# Changes to a minibinder against an HNH nuclease domain-containing protein

The target was an HNH nuclease domain-containing protein from Undibacterium.

Target sequence: MSGNDPDVCRKDQCGAWICRKYYGNRESQYGWEIDHIKPESEEGGDELSNLRPLQWENNARKQEGRLTCPVTASGKNNISSN

Starting binder: MSEREMRELLALLPAAMGLSYSEDEMLRIVKKSPRLRRIMRKMVRELRKAMKKGENPSKEFMRLMDEFERELKK

A model of the two together, with the target as the first chain:
């Protein structure tokens, strides 16, 4: 995380921490995945402009492509709402 | 690889942005380095393979991110 984590971290669109080395890692609170902005079910393509990085729980809990953002940063950690 | 594609890939890569370079600075560096562009092309290929399968990108993608960082620090 910033300041106390030797890894490089940033925030996803929901404000949750994601860290470089935890790409694709659903066992870490800092795990993140690549998501389609316009979902495939709405004919969204795989062009780079239609992709975004999301913390894995924020990605998994979208509703019809809409971010519900259950995970956000709190200090150096992420917290989950409900 | 077009300038637009380079910008889009750099925006997806926390590792690249975490090196204290702005996106514009990264683009200038990448434009001057055939090696960095080759690594970036490989990363796009791996990413698109994974997205077509509905899977997370491969261990090769992770290796390429590390290779990108190492080359960038030269």
């Amino acid at each position: 995380m910033s300041g106390n984590d030797p890894d490089v971290c940033r925030k996803d669109q929901c404000g949750a921490w994601i860290c470089r080395k935890y790409y694709g890692n659903r066992e870490s609170q800092y795990g993140w995945e690549i998501d389609h902005i316009k979902p495939e079910s709405e004919e969204g393509g795989d062009e780079l402009s239609n992709l975004r990085p999301l913390q894995w729980e924020n990605n998994a809990r979208k509703q019809e492509g809409r971010l519900t953002c259950p995970v956000t940063a709190s200090g150096k950690n992420n917290i989950s709402s409900n | 690889m077009s300038e637009r594609e380079m910008r889009e890939l750099l925006a997806l890569l926390p590792a690249a942005m975490g090196l204290s370079y702005s996106e514009d600075e990264m683009l200038r560096i990448v434009k001057k380095s055939p090696r960095l562009r080759r690594i970036m092309r490989k990363m796009v290929r791996e990413l698109r393979k994974a997205m077509k399968k509905g899977e997370n990108p491969s261990k090769e993608f992770m290796r390429l991110m590390d290779e990108f960082e190492r080359e960038l620090k030269k």

All structures and binding outcomes here were computed, and none was tested by experiment.

## Leu12→Met/Arg48→Asn

Predicted affinity after Leu12→Met/Arg48→Asn was reduced. In the binder's first helix, Leu12 had rested against target Leu51 and Arg52, while Arg48, in its third, had grazed the target's Asp46 loop. The variant could not be placed reliably, leaving the cause unclear.

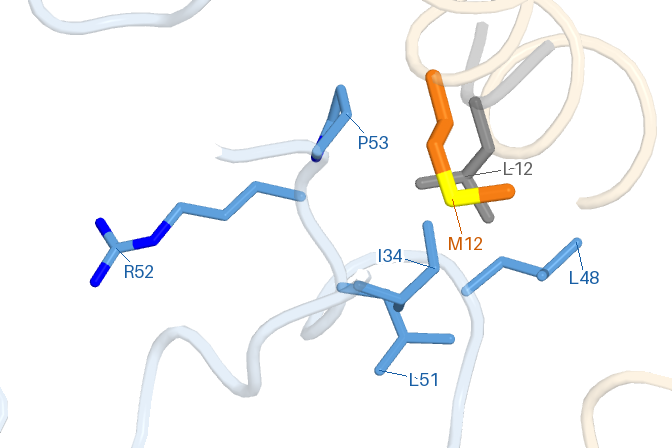
Leu12→Met near target Leu51 and Arg52, with the old side chain gray, the new orange and target residues blue. In every panel, a dashed line is a polar contact in that particular model; a bond that most other predictions lack is treated as absent in the text.

## Asn56→Gln/Met62→Asp

Modelled binding with Asn56→Gln/Met62→Asp improved greatly, and both changes were kept. Binder loop residue Asn56 had scarcely reached the target; the longer Gln56 lay against target Glu33 and Ile34, hydrogen-bonding to the latter's backbone. In helix 4, Asp62 preserved methionine's contact with target Tyr23 and added a salt bridge and backbone hydrogen bond to target Arg20. Reach and complementary charge may both have helped.

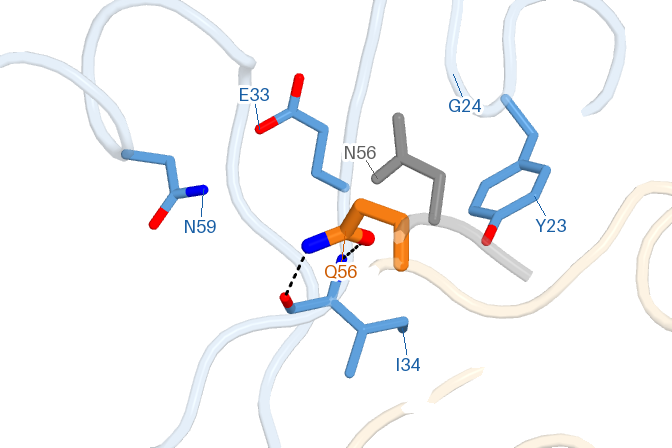
Asn56→Gln beside target Glu33 and Ile34.

## Glu8→Asp/Pro14→Trp

The computed effect of Glu8→Asp/Pro14→Trp, both in helix 1, was favorable, and the pair was carried forward. Asp8, like glutamate, met target Leu48 and Ser49. Pro14 had touched target Arg10, Arg20 and Trp32; Trp14 engaged only Arg10 but added a backbone hydrogen bond as binder Ala11 lost its own. Removing proline's rigid ring may have let the helix settle differently.

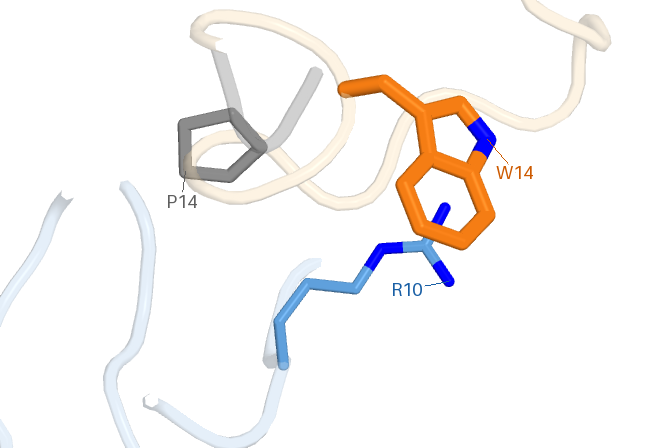
Pro14→Trp beside target Arg10, with the old binder laid onto the new pose.

## Asp8→Glu/Val30→Ala

The Asp8→Glu/Val30→Ala variant was predicted to bind far less strongly than the best design so far. No dependable pose emerged. Binder Val30, in helix 2, had made no lasting target contact, so any harm from shrinking it may have come through the binder's fold.

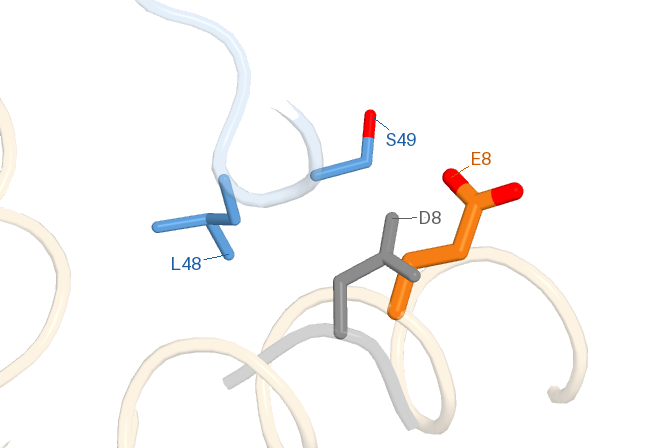
Asp8→Glu near target Leu48 and Ser49, with the variant laid onto the earlier pose.

## Asp8→Glu/Ser58→Gly

Expected affinity after Asp8→Glu/Ser58→Gly improved, making this the best design so far. Binder Glu8 still met target Leu48 and Ser49, and loop residue Gly58, like serine, only brushed target Tyr23, so contacts did not explain the gain. The previous variant shared Glu8, which pointed to Val30→Ala as its likelier liability.

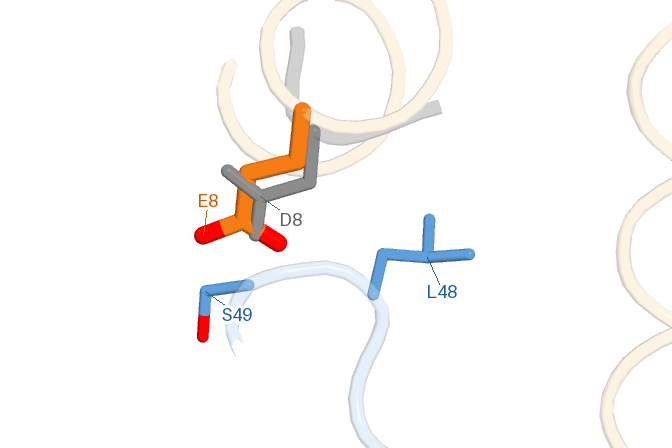
Asp8→Glu beside target Leu48 and Ser49.

## Gln56→Tyr/Gly58→Ile

Predicted binding with Gln56→Tyr/Gly58→Ile worsened sharply. Binder Tyr56 still touched target Ile34 but lacked glutamine's hydrogen bond and its contact with target Glu33. Binder Ile58 gained a backbone hydrogen bond to target Tyr23 as neighboring Pro57 lost its own. The bulkier residues may have distorted the loop.

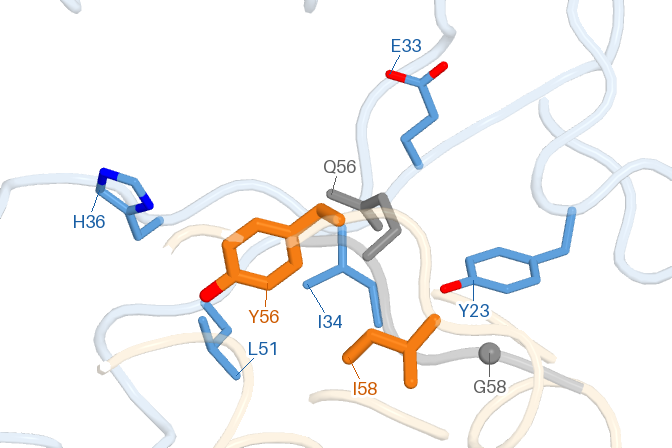
Gln56→Tyr/Gly58→Ile near target Tyr23, Glu33 and Ile34.

## Glu5→Arg/Ala16→Gln

The modelled effect of Glu5→Arg/Ala16→Gln was strongly unfavorable. In helix 1, Glu5 had skimmed target Leu48, and Ala16 had nestled against target Trp32 and Pro53; neither replacement held a contact. The pose shifted, and binder Asp62 lost its bonds to target Arg20. Glutamine was perhaps too long and polar for alanine's nonpolar niche.

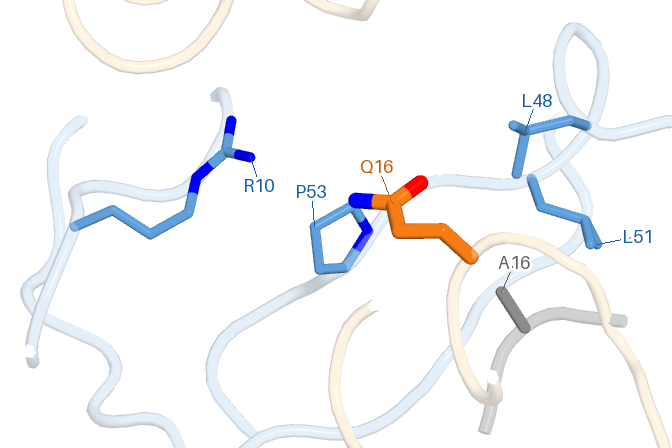
Ala16→Gln with target Arg10 and Pro53, the old binder laid onto the new pose.

## Glu8→Phe/Ala15→Met

The Glu8→Phe/Ala15→Met variant was expected to bind much more weakly than the best design so far. Binder Phe8 kept glutamate's partners, but Met15 met target Arg10 and Ile18 where alanine had met Pro53. Binder Leu12 and Ala16 lost target Leu51 and Pro53, respectively, suggesting that added bulk unseated helix 1.

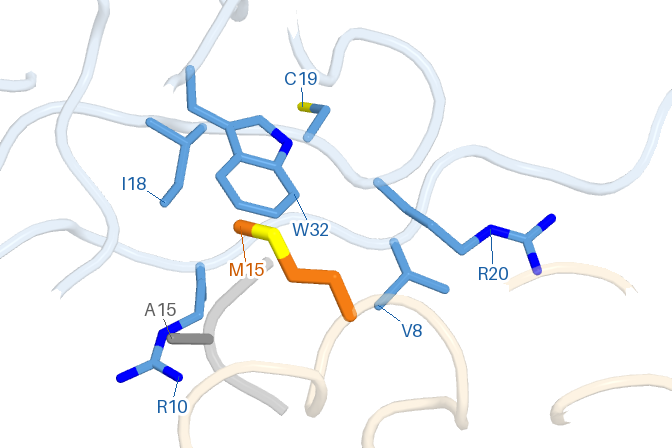
Ala15→Met near target Arg10 and Ile18, with the old binder laid onto the new pose.

## Leu19→Asn/Asp66→Glu

Computed affinity after Leu19→Asn/Asp66→Glu fell. Binder loop residue Leu19 had made a backbone hydrogen bond to target Arg10, and Asp66, in helix 4, a salt bridge to target Arg20. Neither replacement engaged the target steadily. Since glutamate kept the charge, that bridge probably depended on geometry too.

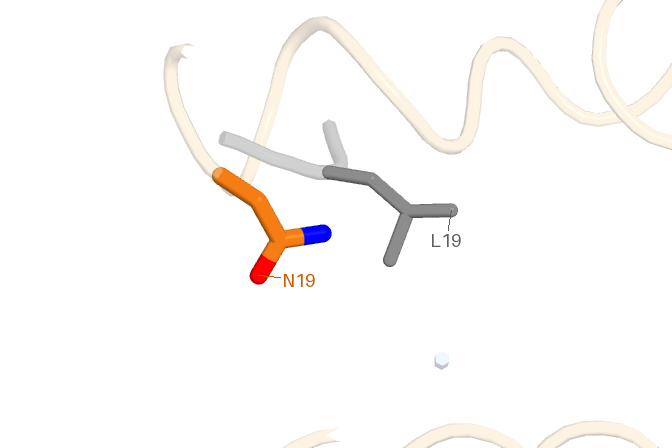
Leu19→Asn, with the old binder laid onto the new pose and no target residue close enough to draw.

## Ala16→Ile/Pro57→Leu

Binding with Ala16→Ile/Pro57→Leu was predicted to worsen greatly, and the pose was uncertain. Binder Ala16 had fitted against target Trp32 and Pro53, while binder Pro57 had engaged target Tyr23 and Ile34. Crowding by branched isoleucine or loss of proline's loop rigidity could have been responsible.

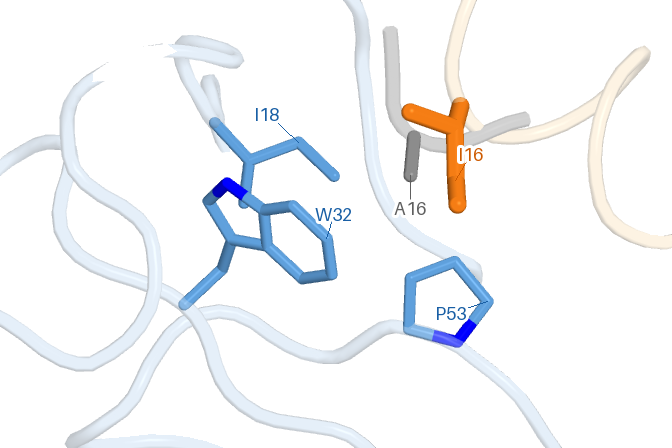
Ala16→Ile near target Ile18, Trp32 and Pro53.

## Glu8→Phe/Lys52→Arg

Glu8→Phe/Lys52→Arg had an unfavorable predicted effect. In helix 3, Arg52 formed a salt bridge with target Asp46, which lysine had only grazed. Binder Phe8 stayed against target Leu48 and Ser49, but binder Leu12 again lost target Leu51. Disturbance from the aromatic ring may have outweighed the added charge pairing.

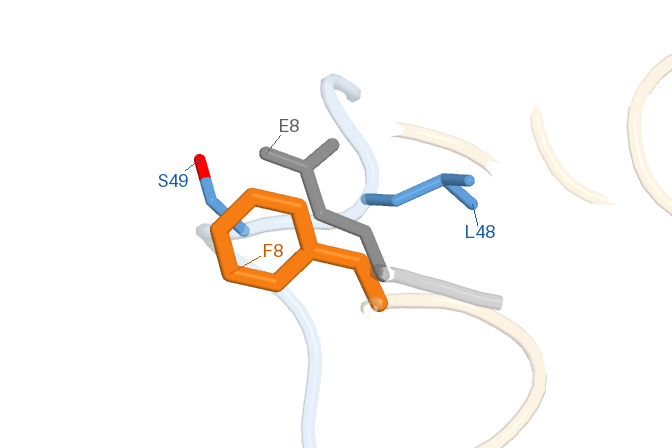
Glu8→Phe beside target Leu48 and Ser49.

## Ala15→Glu/Gln56→Pro

The Ala15→Glu/Gln56→Pro variant was modelled as binding far less strongly than the best design so far. Binder Glu15 remained against target Pro53, putting charge near a nonpolar ring. Binder Pro56 kept target Glu33 but lost Ile34, having no side-chain amide to bond with that backbone. Either change could have hurt.

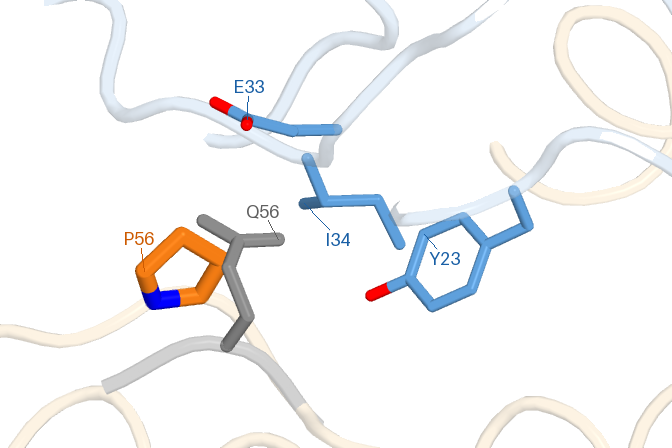
Gln56→Pro near target Tyr23, Glu33 and Ile34.

## Trp14→His/Lys52→His

Predicted affinity after Trp14→His/Lys52→His rose, and both changes were kept. Binder Trp14 had by now only a glancing contact with target Arg10, whereas His14 hydrogen-bonded to it through backbone and side chain. Binder His52 replaced lysine's faint contact with a hydrogen bond to target Asp46. Histidine can accept or donate hydrogen bonds, which plausibly suited both charged partners.

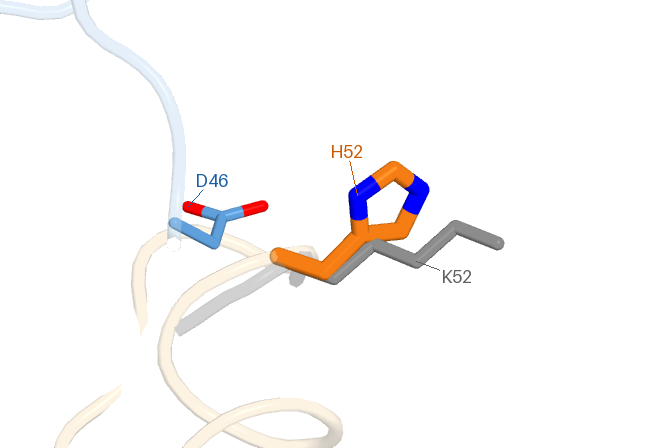
Lys52→His beside target Asp46.

## Gly54→Lys/Gly58→Ile

Computed binding with Gly54→Lys/Gly58→Ile worsened. In the binder's loop, position 54 remained at the fringe of target Glu40, and Ile58 again made a backbone hydrogen bond to target Tyr23. However, both binder histidines lost their side-chain hydrogen bonds. The flexible glycines may have helped the helices align.

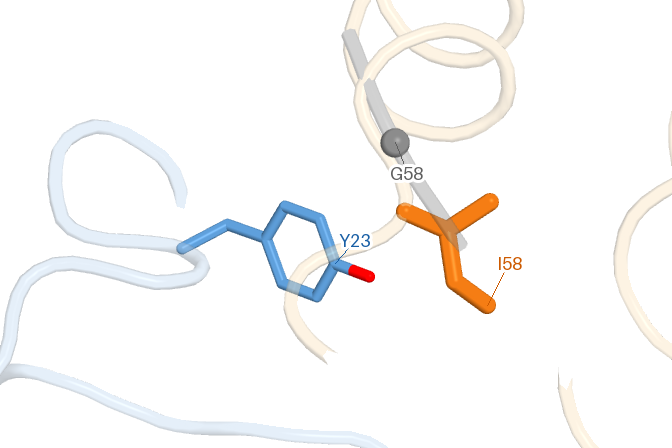
Gly58→Ile beside target Tyr23.

## His14→Pro/His52→Lys

The expected effect of His14→Pro/His52→Lys, which restored the starting residues, was unfavorable. Binder Pro14 again lay against target Arg10, Arg20 and Trp32, and binder Lys52 hardly reached target Asp46. Proline's broader contact apparently did not make up for the histidines' hydrogen bonds.

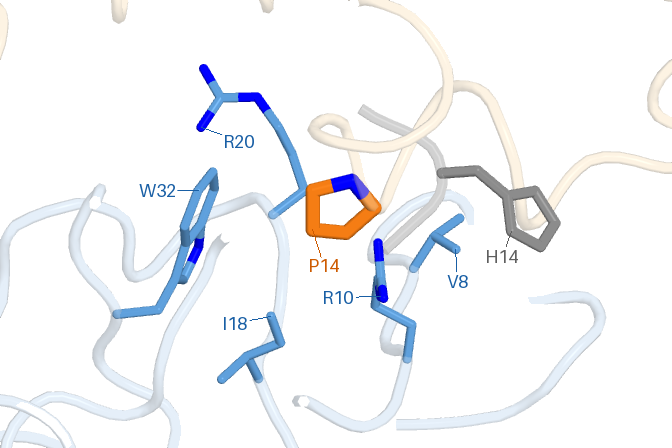
His14→Pro near target Arg10, Arg20 and Trp32, with the old binder laid onto the new pose.

## Glu8→Trp/Asp62→His

The Glu8→Trp/Asp62→His variant was predicted to bind far more weakly than the best design so far, and its position on the target was unresolved. Binder Glu8 had lain against target Leu48 and Ser49, and binder Asp62 had touched target Tyr23 and formed a salt bridge with target Arg20. Tryptophan may have been too bulky, and histidine lacked the negative charge for that bridge.

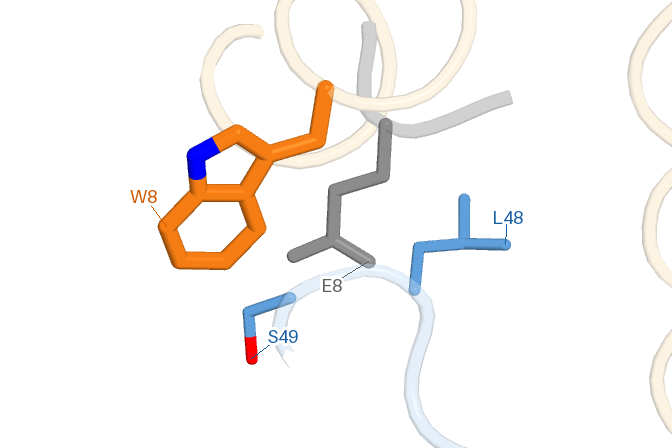
Glu8→Trp near target Leu48 and Ser49.

## Pro14→His/Lys52→His/Asn56→Gln/Ser58→Gly/Met62→Asp

The best design overall carried these changes and was predicted to bind far more strongly than the start, with a confidently modelled interface.

Final binder: MSEREMRELLALLHAAMGLSYSEDEMLRIVKKSPRLRRIMRKMVRELRKAMHKGEQPGKEFDRLMDEFERELKK

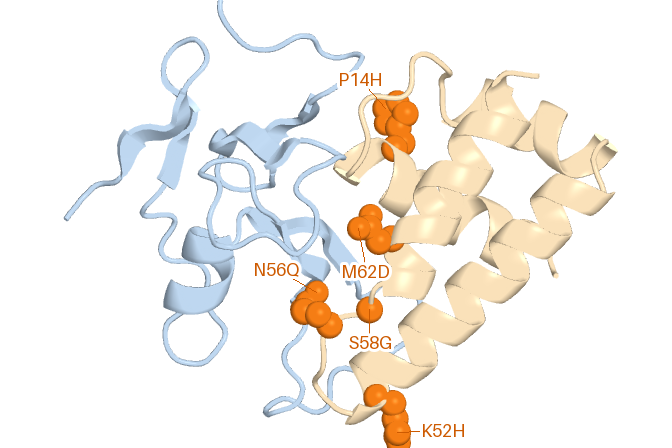
The final complex, with the target pale blue, the binder pale orange and side chains that differ from the start as orange spheres.

## What the predictions favored

The predictions favored a nonpolar center: binder Leu12, Leu47 and Met51 around target Ile34, binder Val44 against target Leu48, and binder Phe61 and Met65 against target Tyr23. Small alanines at binder positions 15 and 16 suited the surface around target Pro53.

Around that center, they favored well-placed polar groups: binder His14 for target Arg10, binder His52 for target Asp46, binder Gln56 for the target's Ile34 backbone, and binder Asp62 and Asp66 for target Arg20.

They disfavored variants with aromatics at binder position 8, larger residues at 15 or 16, replacements for Gln56, Pro57 or Asp62, or bulk in place of the loop glycines. Because changes came in pairs, each single-position preference remained an inference.